The target is a heme-binding protein from Actinomycetes.

Target sequence: MTEPSLETARTVAEAALAHARHLGINVSVCVVNSRGHELVTLRADGANWFTPGVARDKARTAAALRRDSGALDGMKGSYPELFRLIGEQLPFEPTTLPGGVVHEGETAWAVGVSGATPEQDVACARAGLSAV

Starting binder sequence: DITKDELADRWEVRLKRLLKGVDEELIERMIRKAEKKAKSPEEFRFAFIIVLFRLFPLLEDDDDEDEDEDEEEEQ

Folding the sequences together gives this model.
């Protein structure tokens, strides 16, 4: 019930891209619901061809794990078998690349951004979420 | 295909090995609680991830508590 609508997802994605334009960078953004279903994916002109997929991976990871994707790097490094067990539960390979940001709330839907520095990717994702 | 009960059995064994220092009975209870709530093996897989993230911090702070405040239930 608290899953984002397509309209909400589009608003988030456009706000993330607007922030990227403000920063002068070209990124891709993907919004997923709490089950990892892709709701919207946008690639800004000039963003590398692989960035929509990376943004999707970051978003799906954040939603599935209920953690920002960048926050999981420590577990992967210190407890690789535990991280592998997590990946076995998912129909995709989780990533620890920063830029996947989980929505605060009972429903852990998420946005992922790829194409710039890790810090800029996260900033765009947060800007997107702040618009709703 | 694989049932929730079979998944729970496998995960209890693996988590007890991977989370040495975490109370094994707590691991069992949390996995089985998630199993009972999940409506399918697929839902259980996602619920198990949540269980893992609730148990993982206990590994890093093993001397502190107090999740075992079940002793207060003896009133």
């Amino acid at each position: 019930m608290t899953e984002p609508s397509l309209e909400t997802a589009r608003t988030v994605a456009e706000a993330a891209l607007a922030h990227a334009r403000h920063l002068g960078i070209n990124v891709s953004v993907c919004v997923v619901n709490s089950r990892g279903h892709e709701l919207v994916t946008l690639r800004a002109d000039g963003a590398n061809w692989f960035t929509p997929g990376v943004a999707r991976d970051k978003a799906r990871t954040a939603a599935a794990l209920r953690r920002d994707s960048g926050a999981l790097d420590g577990m992967k490094g210190s407890y690789p078998e535990l991280f592998r067990l997590i990946g076995e539960q998912l129909p995709f390979e989780p990533t620890t690349l920063p830029g996947g940001v989980v929505h605060e709330g009972e429903t852990a839907w998420a946005v992922g951004v790829s194409g710039a520095t890790p810090e800029q990717d996260v900033a765009c994702a947060r800007a997107g979420l702040s618009a709703v | 295909d694989i049932t929730k009960d079979e998944l729970a059995d496998r995960w209890e064994v693996r988590l007890k090995r991977l989370l040495k220092g975490v109370d094994e009975e707590l691991i069992e209870r949390m996995i089985r609680k998630a199993e009972k709530k999940a409506k399918s093996p697929e839902e259980f897989r996602f619920a198990f991830i949540i269980v893992l993230f609730r148990l993982f911090p206990l590994l890093e702070d093993d001397d502190d508590e107090d999740e075992d405040e079940d002793e207060e239930e003896e009133q």

Every structure and binding effect described here comes from computation, not measurement.

Round 1. Which way does binding move with L to K at both positions 15 and 18 of the binder?

Prediction: Sharply downward, with no reliable bound structure. In the starting design's first helix, L15 grazes target L82 and L85, and L18 rests against target E81 and L82. Charged lysines probably suit this leucine-rich surface poorly. The starting design remains the parent sequence, the best so far, on which the next round builds.

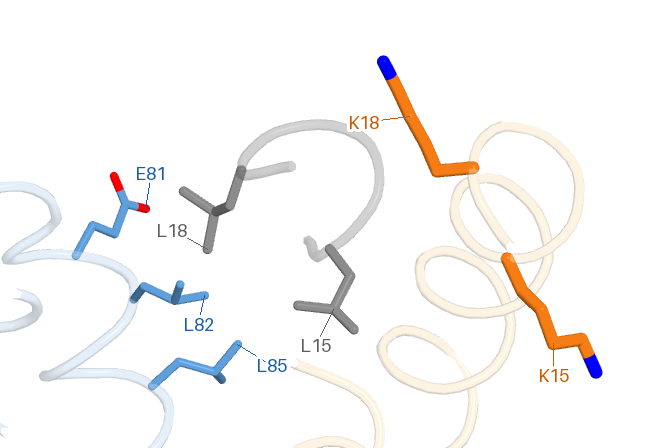
L to K at binder positions 15 and 18, overlaid on the earlier pose near E81, L82 and L85, with old side chains gray, new ones orange and target residues blue. In every panel, a dashed line is a polar contact in that particular model; the discussion ignores those that don't recur across predictions.

Round 2. Suppose we introduce W to L at position 11 and F to W at position 56. What happens to binding?

Prediction: It increases greatly. In the first helix, the smaller L11 keeps tryptophan's contact with target Q89. In the third helix, W56 still lies against target M75 and Y79 but no longer reaches L82. Its broader ring may cover the methionine and tyrosine better, though neither mutation can be credited alone. Both enter the parent sequence.

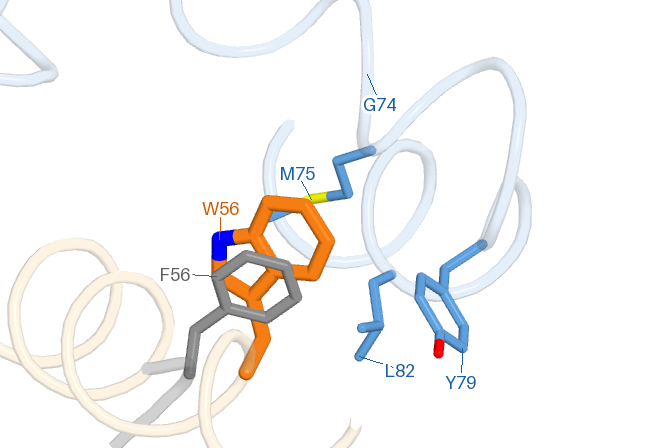
F to W at binder position 56, with target G74, M75, Y79 and L82.

Round 3. Does R to E at position 45, with L to P at position 52, make a weaker or stronger partner for the target?

Prediction: Much weaker, it appears, and no credible complex emerges. In the parent's third helix, R45 hydrogen-bonds to target Q89, while L52 nestles among target M75, L82, L85 and I86. Glutamate reverses the charge and proline tends to break helices, so either could be responsible. Neither is kept.

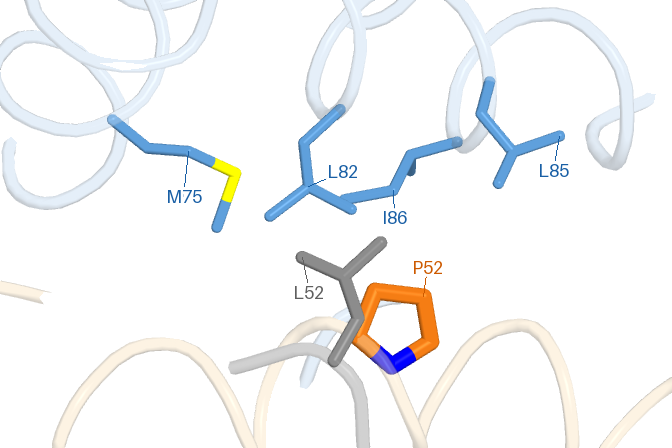
L to P at binder position 52, with target M75, L82, L85 and I86.

Round 4. Is the variant with R to Q at position 45 a poorer binder than the parent sequence?

Prediction: Yes, a poorer binder. Glutamine still leans on target Q89, but the hydrogen bond is gone. Arginine's reach and its hydrogen-donating tip seem to matter more than polarity alone. R45 stays.

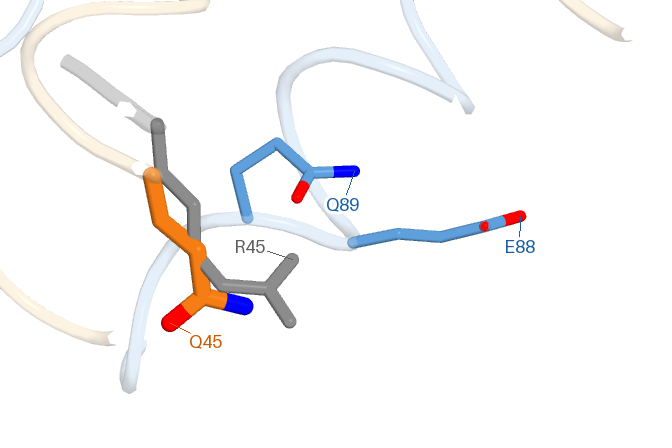
R to Q at binder position 45, with target E88 and Q89.

Round 5. Is R to I at position 45 expected to increase affinity?

Prediction: No; a large decrease is expected. Isoleucine touches target Q89 but its side chain cannot hydrogen-bond. Nearby, binder F46 loses target L90, F48 loses Q89 and I49 loses I86, suggesting that this stretch of helix sits less snugly. The mutation is dropped.

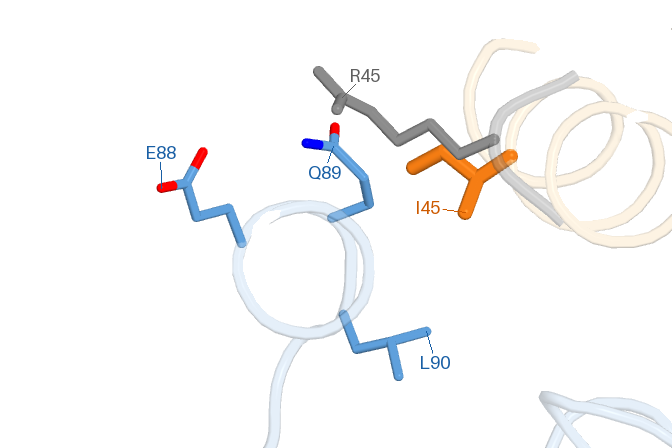
R to I at binder position 45, with target E88, Q89 and L90.

Round 6. Does binding get worse or better with L to S at position 18 and F to Y at position 48?

Prediction: Much worse, most likely. Binder L18 covers target E81, L82 and L85, whereas the small serine only brushes E81 and L85. In the third helix, Y48 keeps target Q89 but gives up L85. Binder R14 also comes near the like-charged target R84. Reduced nonpolar cover is a plausible cause, and a new backbone hydrogen bond from binder L59 to target Y79 does not compensate. The parent stands.

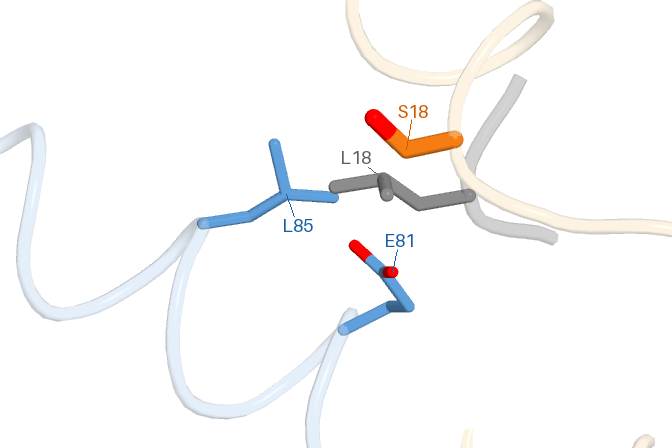
L to S at binder position 18 near target E81 and L85, with the old binder overlaid on the new pose.

Round 7. In which direction does binding change with L to K at position 11 and L to E at position 52?

Prediction: Steeply downward, leaving the binder without a dependable placement. Binder L11 lies against target Q89, and L52 against the hydrophobic group of M75, L82, L85 and I86. Burying a glutamate there would be costly, although the lysine may contribute. Both leucines stay.

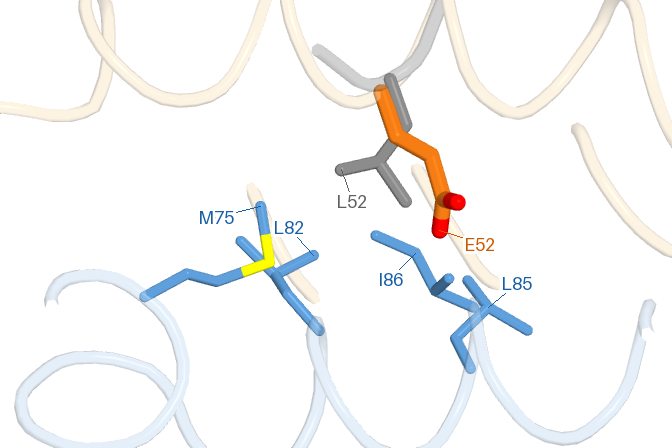
L to E at binder position 52, overlaid on the earlier pose among target M75, L82, L85 and I86.

Round 8. What happens to binding if we introduce L to F at position 18 and I to M at position 49?

Prediction: It decreases greatly. F18 keeps target E81, L82 and L85, and M49, in the third helix, keeps I86, Q89 and L90. Yet the binder shifts: its L19 leaves target L82 and its F46 leaves A64 and L90, while new contacts form with L85, R66 and R67. The larger ring or the longer methionine may push the surfaces out of register. Neither is retained.

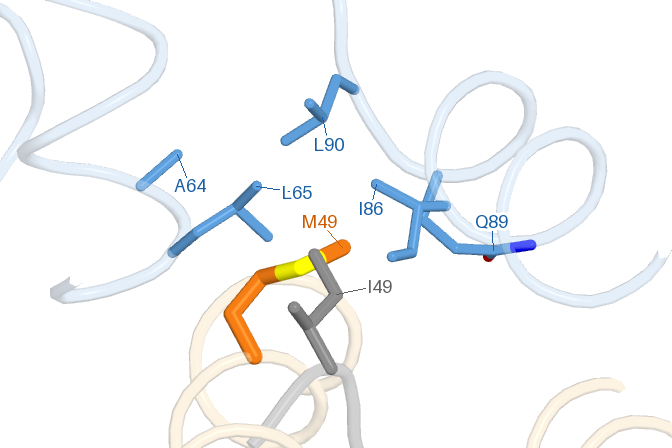
I to M at binder position 49, with target A64, L65, I86, Q89 and L90.

Round 9. Is the variant with L to E at position 11 and L to F at position 19 a weaker or stronger partner?

Prediction: Weaker, it appears. E11 only skims target L85 and Q89, where leucine rests firmly on Q89. In the loop after the first helix, F19 makes only glancing contact with target L82, which L19 covers. Binder I49 and I50 also lose target I86 and R66, respectively. Looser packing may explain the decline, and the parent is unchanged.

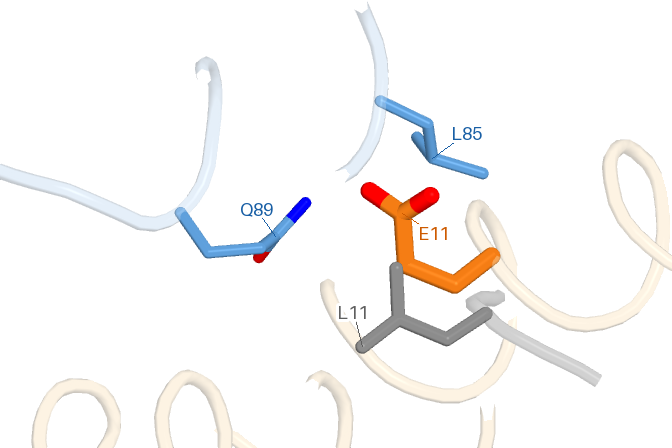
L to E at binder position 11, with target L85 and Q89.

Round 10. Does L to I at position 18 give a poorer binder than the parent sequence?

Prediction: No, a roughly equivalent one. Isoleucine meets the same target residues, E81, L82 and L85. Matching size and nonpolar character seem to be enough here, despite the different branching. With no clear gain, L18 stays.

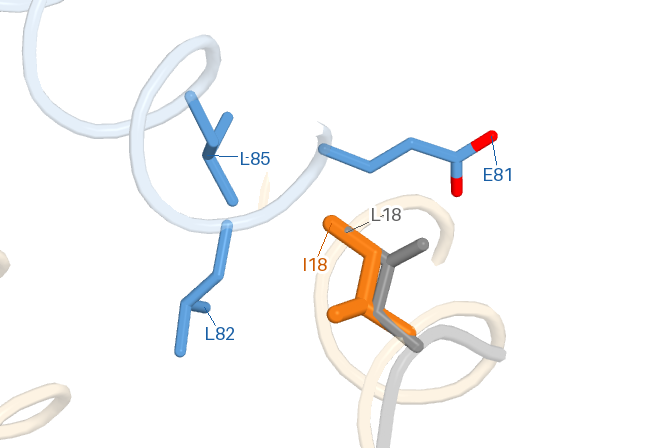
L to I at binder position 18, with target E81, L82 and L85.

Round 11. Should we expect I to W at position 49 to raise affinity?

Prediction: No; a large drop is expected, and the binding mode becomes uncertain. Binder I49 fits against target I86, Q89 and L90. Tryptophan is also hydrophobic, but its rigid double ring probably needs more room than this site offers. It is discarded.

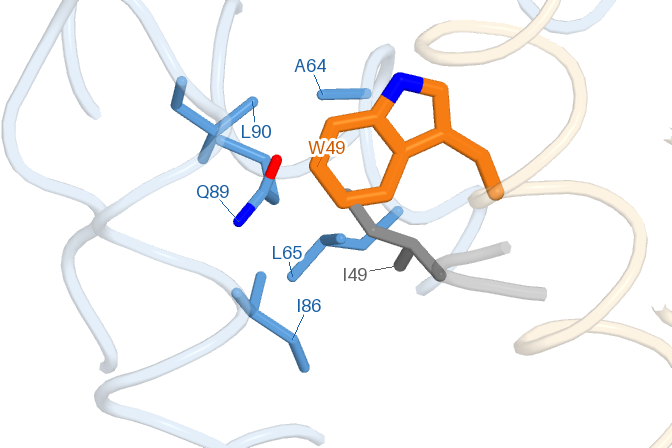
I to W at binder position 49, with target A64, L65, I86, Q89 and L90.

Round 12. Is binding worse or better with R to T at position 45 and L to V at position 52?

Prediction: Far worse, most likely. T45 touches target Q89 without the hydrogen bond. The shorter V52 holds on to target L82 and I86 but falls short of M75 and L85. Binder F46 and I49 also lose target L90 and Q89, respectively. Both mutations shorten a side chain, and either may weaken the fit. Neither carries forward.

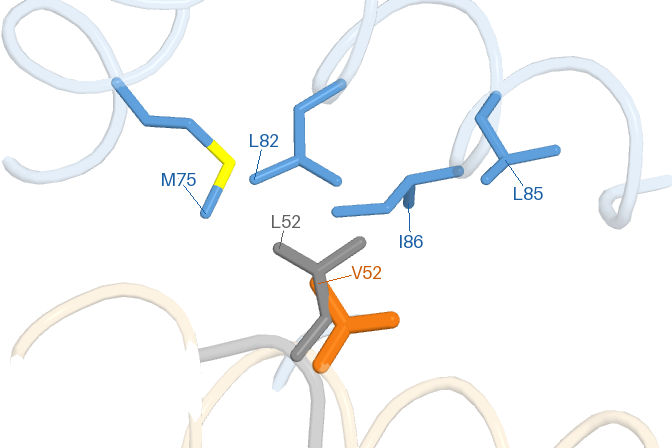
L to V at binder position 52, with target M75, L82, L85 and I86.

Round 13. Which way does binding go with R to L at position 45 and F to I at position 53?

Prediction: Far downward, with no convincing bound arrangement. Leucine cannot supply arginine's hydrogen bond to target Q89. Binder F53, in the third helix, spreads across target L65, R67, A71 and L72, a surface that isoleucine may be too small to cover. The two effects cannot be separated, and the parent holds.

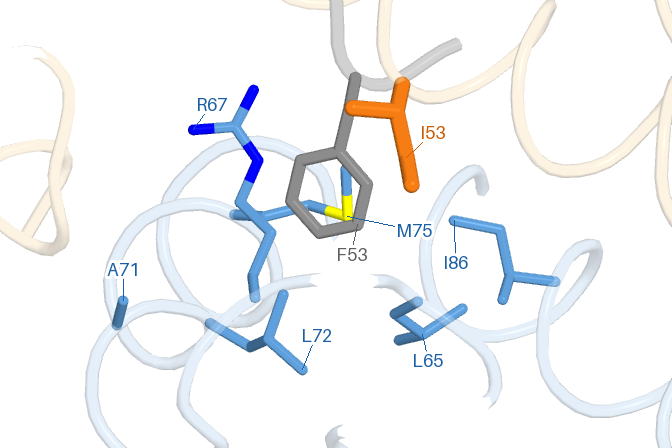
F to I at binder position 53, with target L65, R67, A71, L72, M75 and I86.

Round 14. Suppose we introduce L to R at position 18. How does binding respond?

Prediction: It decreases greatly. Arginine forms salt bridges with target E81 and E88 and still contacts L85, but abandons L82. Binder F46 and I50 lose target A64 and R66, respectively. Salt bridges open to water often yield little net energy, and these apparently cannot replace leucine's hydrophobic fit. L18 remains.

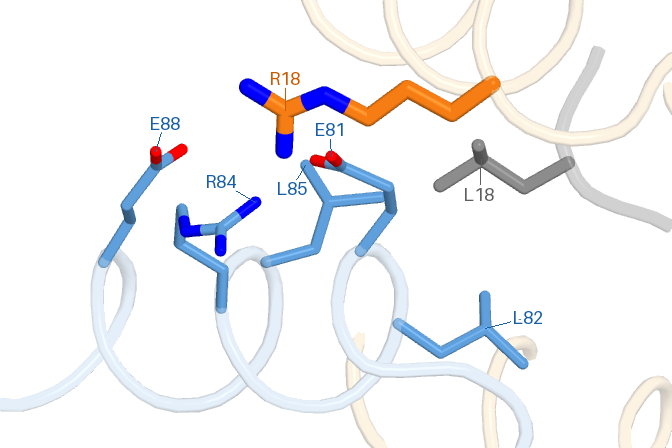
L to R at binder position 18, with target E81, L82, R84, L85 and E88.

Round 15. Does F to T at position 53, with E to M at position 60, make a weaker or stronger partner?

Prediction: Weaker, it seems. T53 keeps target L65 and makes a backbone hydrogen bond with R67, but loses the ring's contacts with A71 and L72. Further along the helix, M60 settles against target M75 and Y79, where glutamate only grazes Y79. Binder W56 gains neighbors, while F46 and I49 both lose target L90. The new contacts may not repay the missing ring, and both mutations are set aside.

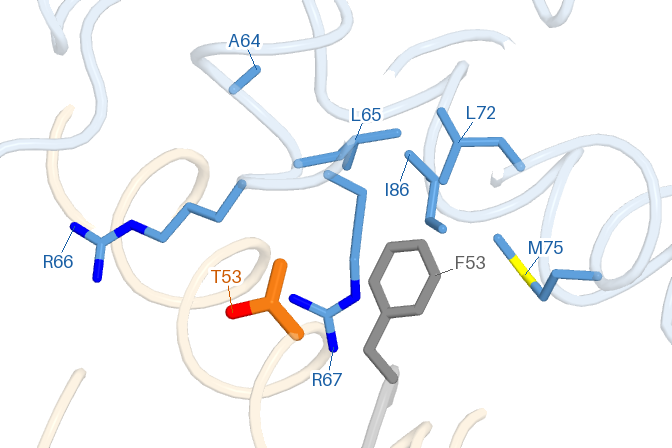
F to T at binder position 53, with target A64, L65, R66, R67, L72, M75 and I86.

Round 16. Is the variant with R to F at position 14 a poorer binder than the parent sequence?

Prediction: Yes, far poorer, and no trustworthy complex forms. From the first helix, binder R14 lies along target L85 and makes a salt bridge with E88. Phenylalanine offers nonpolar surface but no charge, which suggests that the pairing with E88 matters. R14 is kept.

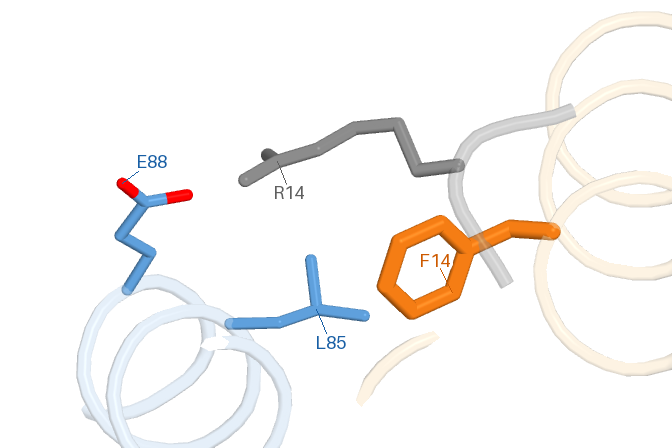
R to F at binder position 14, with target L85 and E88.

Round 17. Are R to V at position 14 and L to Y at position 19 expected to increase affinity?

Prediction: No; a large decrease is expected, again without a reliable bound structure. Valine cannot pair with target E88, and tyrosine puts a bulkier, more polar group where leucine meets target L82. Losing the arginine may be enough, as in round 16, so tyrosine's share is unclear. The parent stays.

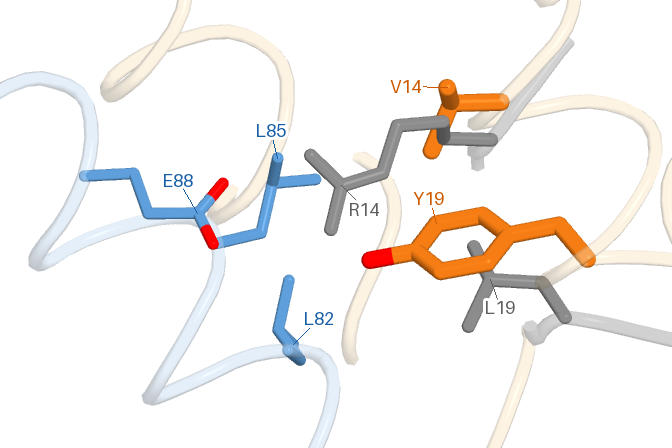
R to V at binder position 14 and L to Y at position 19, with target L82, L85 and E88.

Round 18. Does binding get worse or better with I to V at position 49?

Prediction: Better, most likely. Valine is smaller by a methylene group, yet keeps target I86, Q89 and L90. Binder F46 gains target P91, while R14 loses its contact with L85 but keeps its salt bridge. The compact side chain may let the helix settle more comfortably, consistent with the tryptophan result. V49 joins the parent sequence.

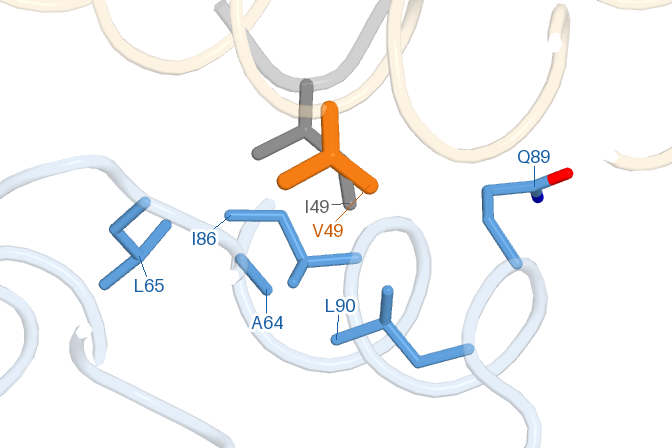
I to V at binder position 49, with target A64, L65, I86, Q89 and L90.

Round 19. In which direction, if any, does binding move with E to D at position 67?

Prediction: No appreciable change. This binder position lies in the acidic tail, where neither side chain makes lasting contact with the target. Shortening it while keeping the charge presumably leaves the interface alone. E67 stays.

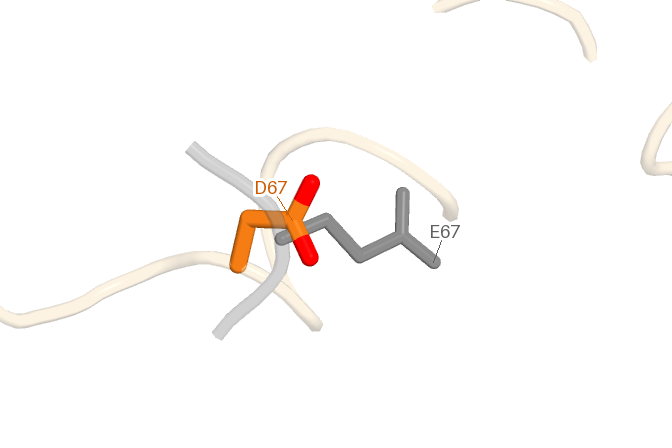
E to D at binder position 67, with the old binder overlaid on the new pose and no target residue near enough to draw.

The best design overall comes from round 18 and carries W to L at position 11, I to V at position 49 and F to W at position 56. It is predicted to bind far better than the starting design, with a confidently modelled interface.

Final binder sequence: DITKDELADRLEVRLKRLLKGVDEELIERMIRKAEKKAKSPEEFRFAFVIVLFRLWPLLEDDDDEDEDEDEEEEQ

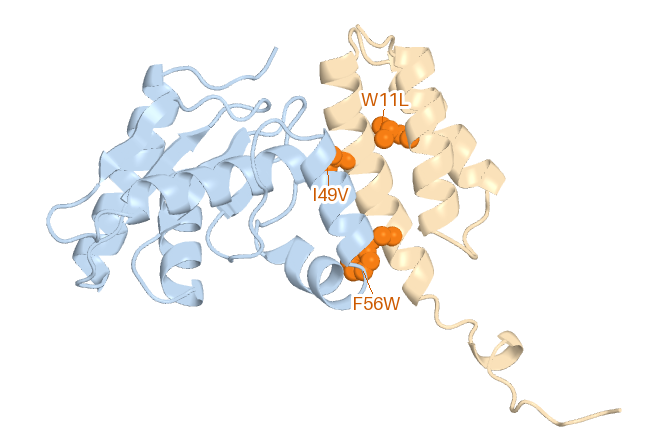
The whole final complex, with the target pale blue, the binder pale orange and the side chains that differ from the start as orange spheres.

For this target, the predictions favor closely fitted hydrophobic side chains supported by well-placed arginines. On the binder's third helix, they favor a compact valine at 49 against target I86, Q89 and L90, and leucine at 52 among M75, L82, L85 and I86. Aromatic rings at 46, 48, 53 and 56 surround this core, with F53 near target L65 and L72, and W56 against M75 and Y79. On the first helix, position 18 suits leucine or isoleucine, flanked by leucines at 11 and 19. Support for the choices at 11, 19, 48, 52, 53 and 56 comes only from paired mutations, and position 46 is untested.

Among polar contacts, the predictions favor keeping binder R14 for its salt bridge to target E88 and R45 for its hydrogen bond to Q89. Binder E43 also pairs with target R35, though it too is untested. They argue against replacing either arginine, adding bulk at 49, or putting charged or small polar residues against the target's hydrophobic patch, even where a new salt bridge can form.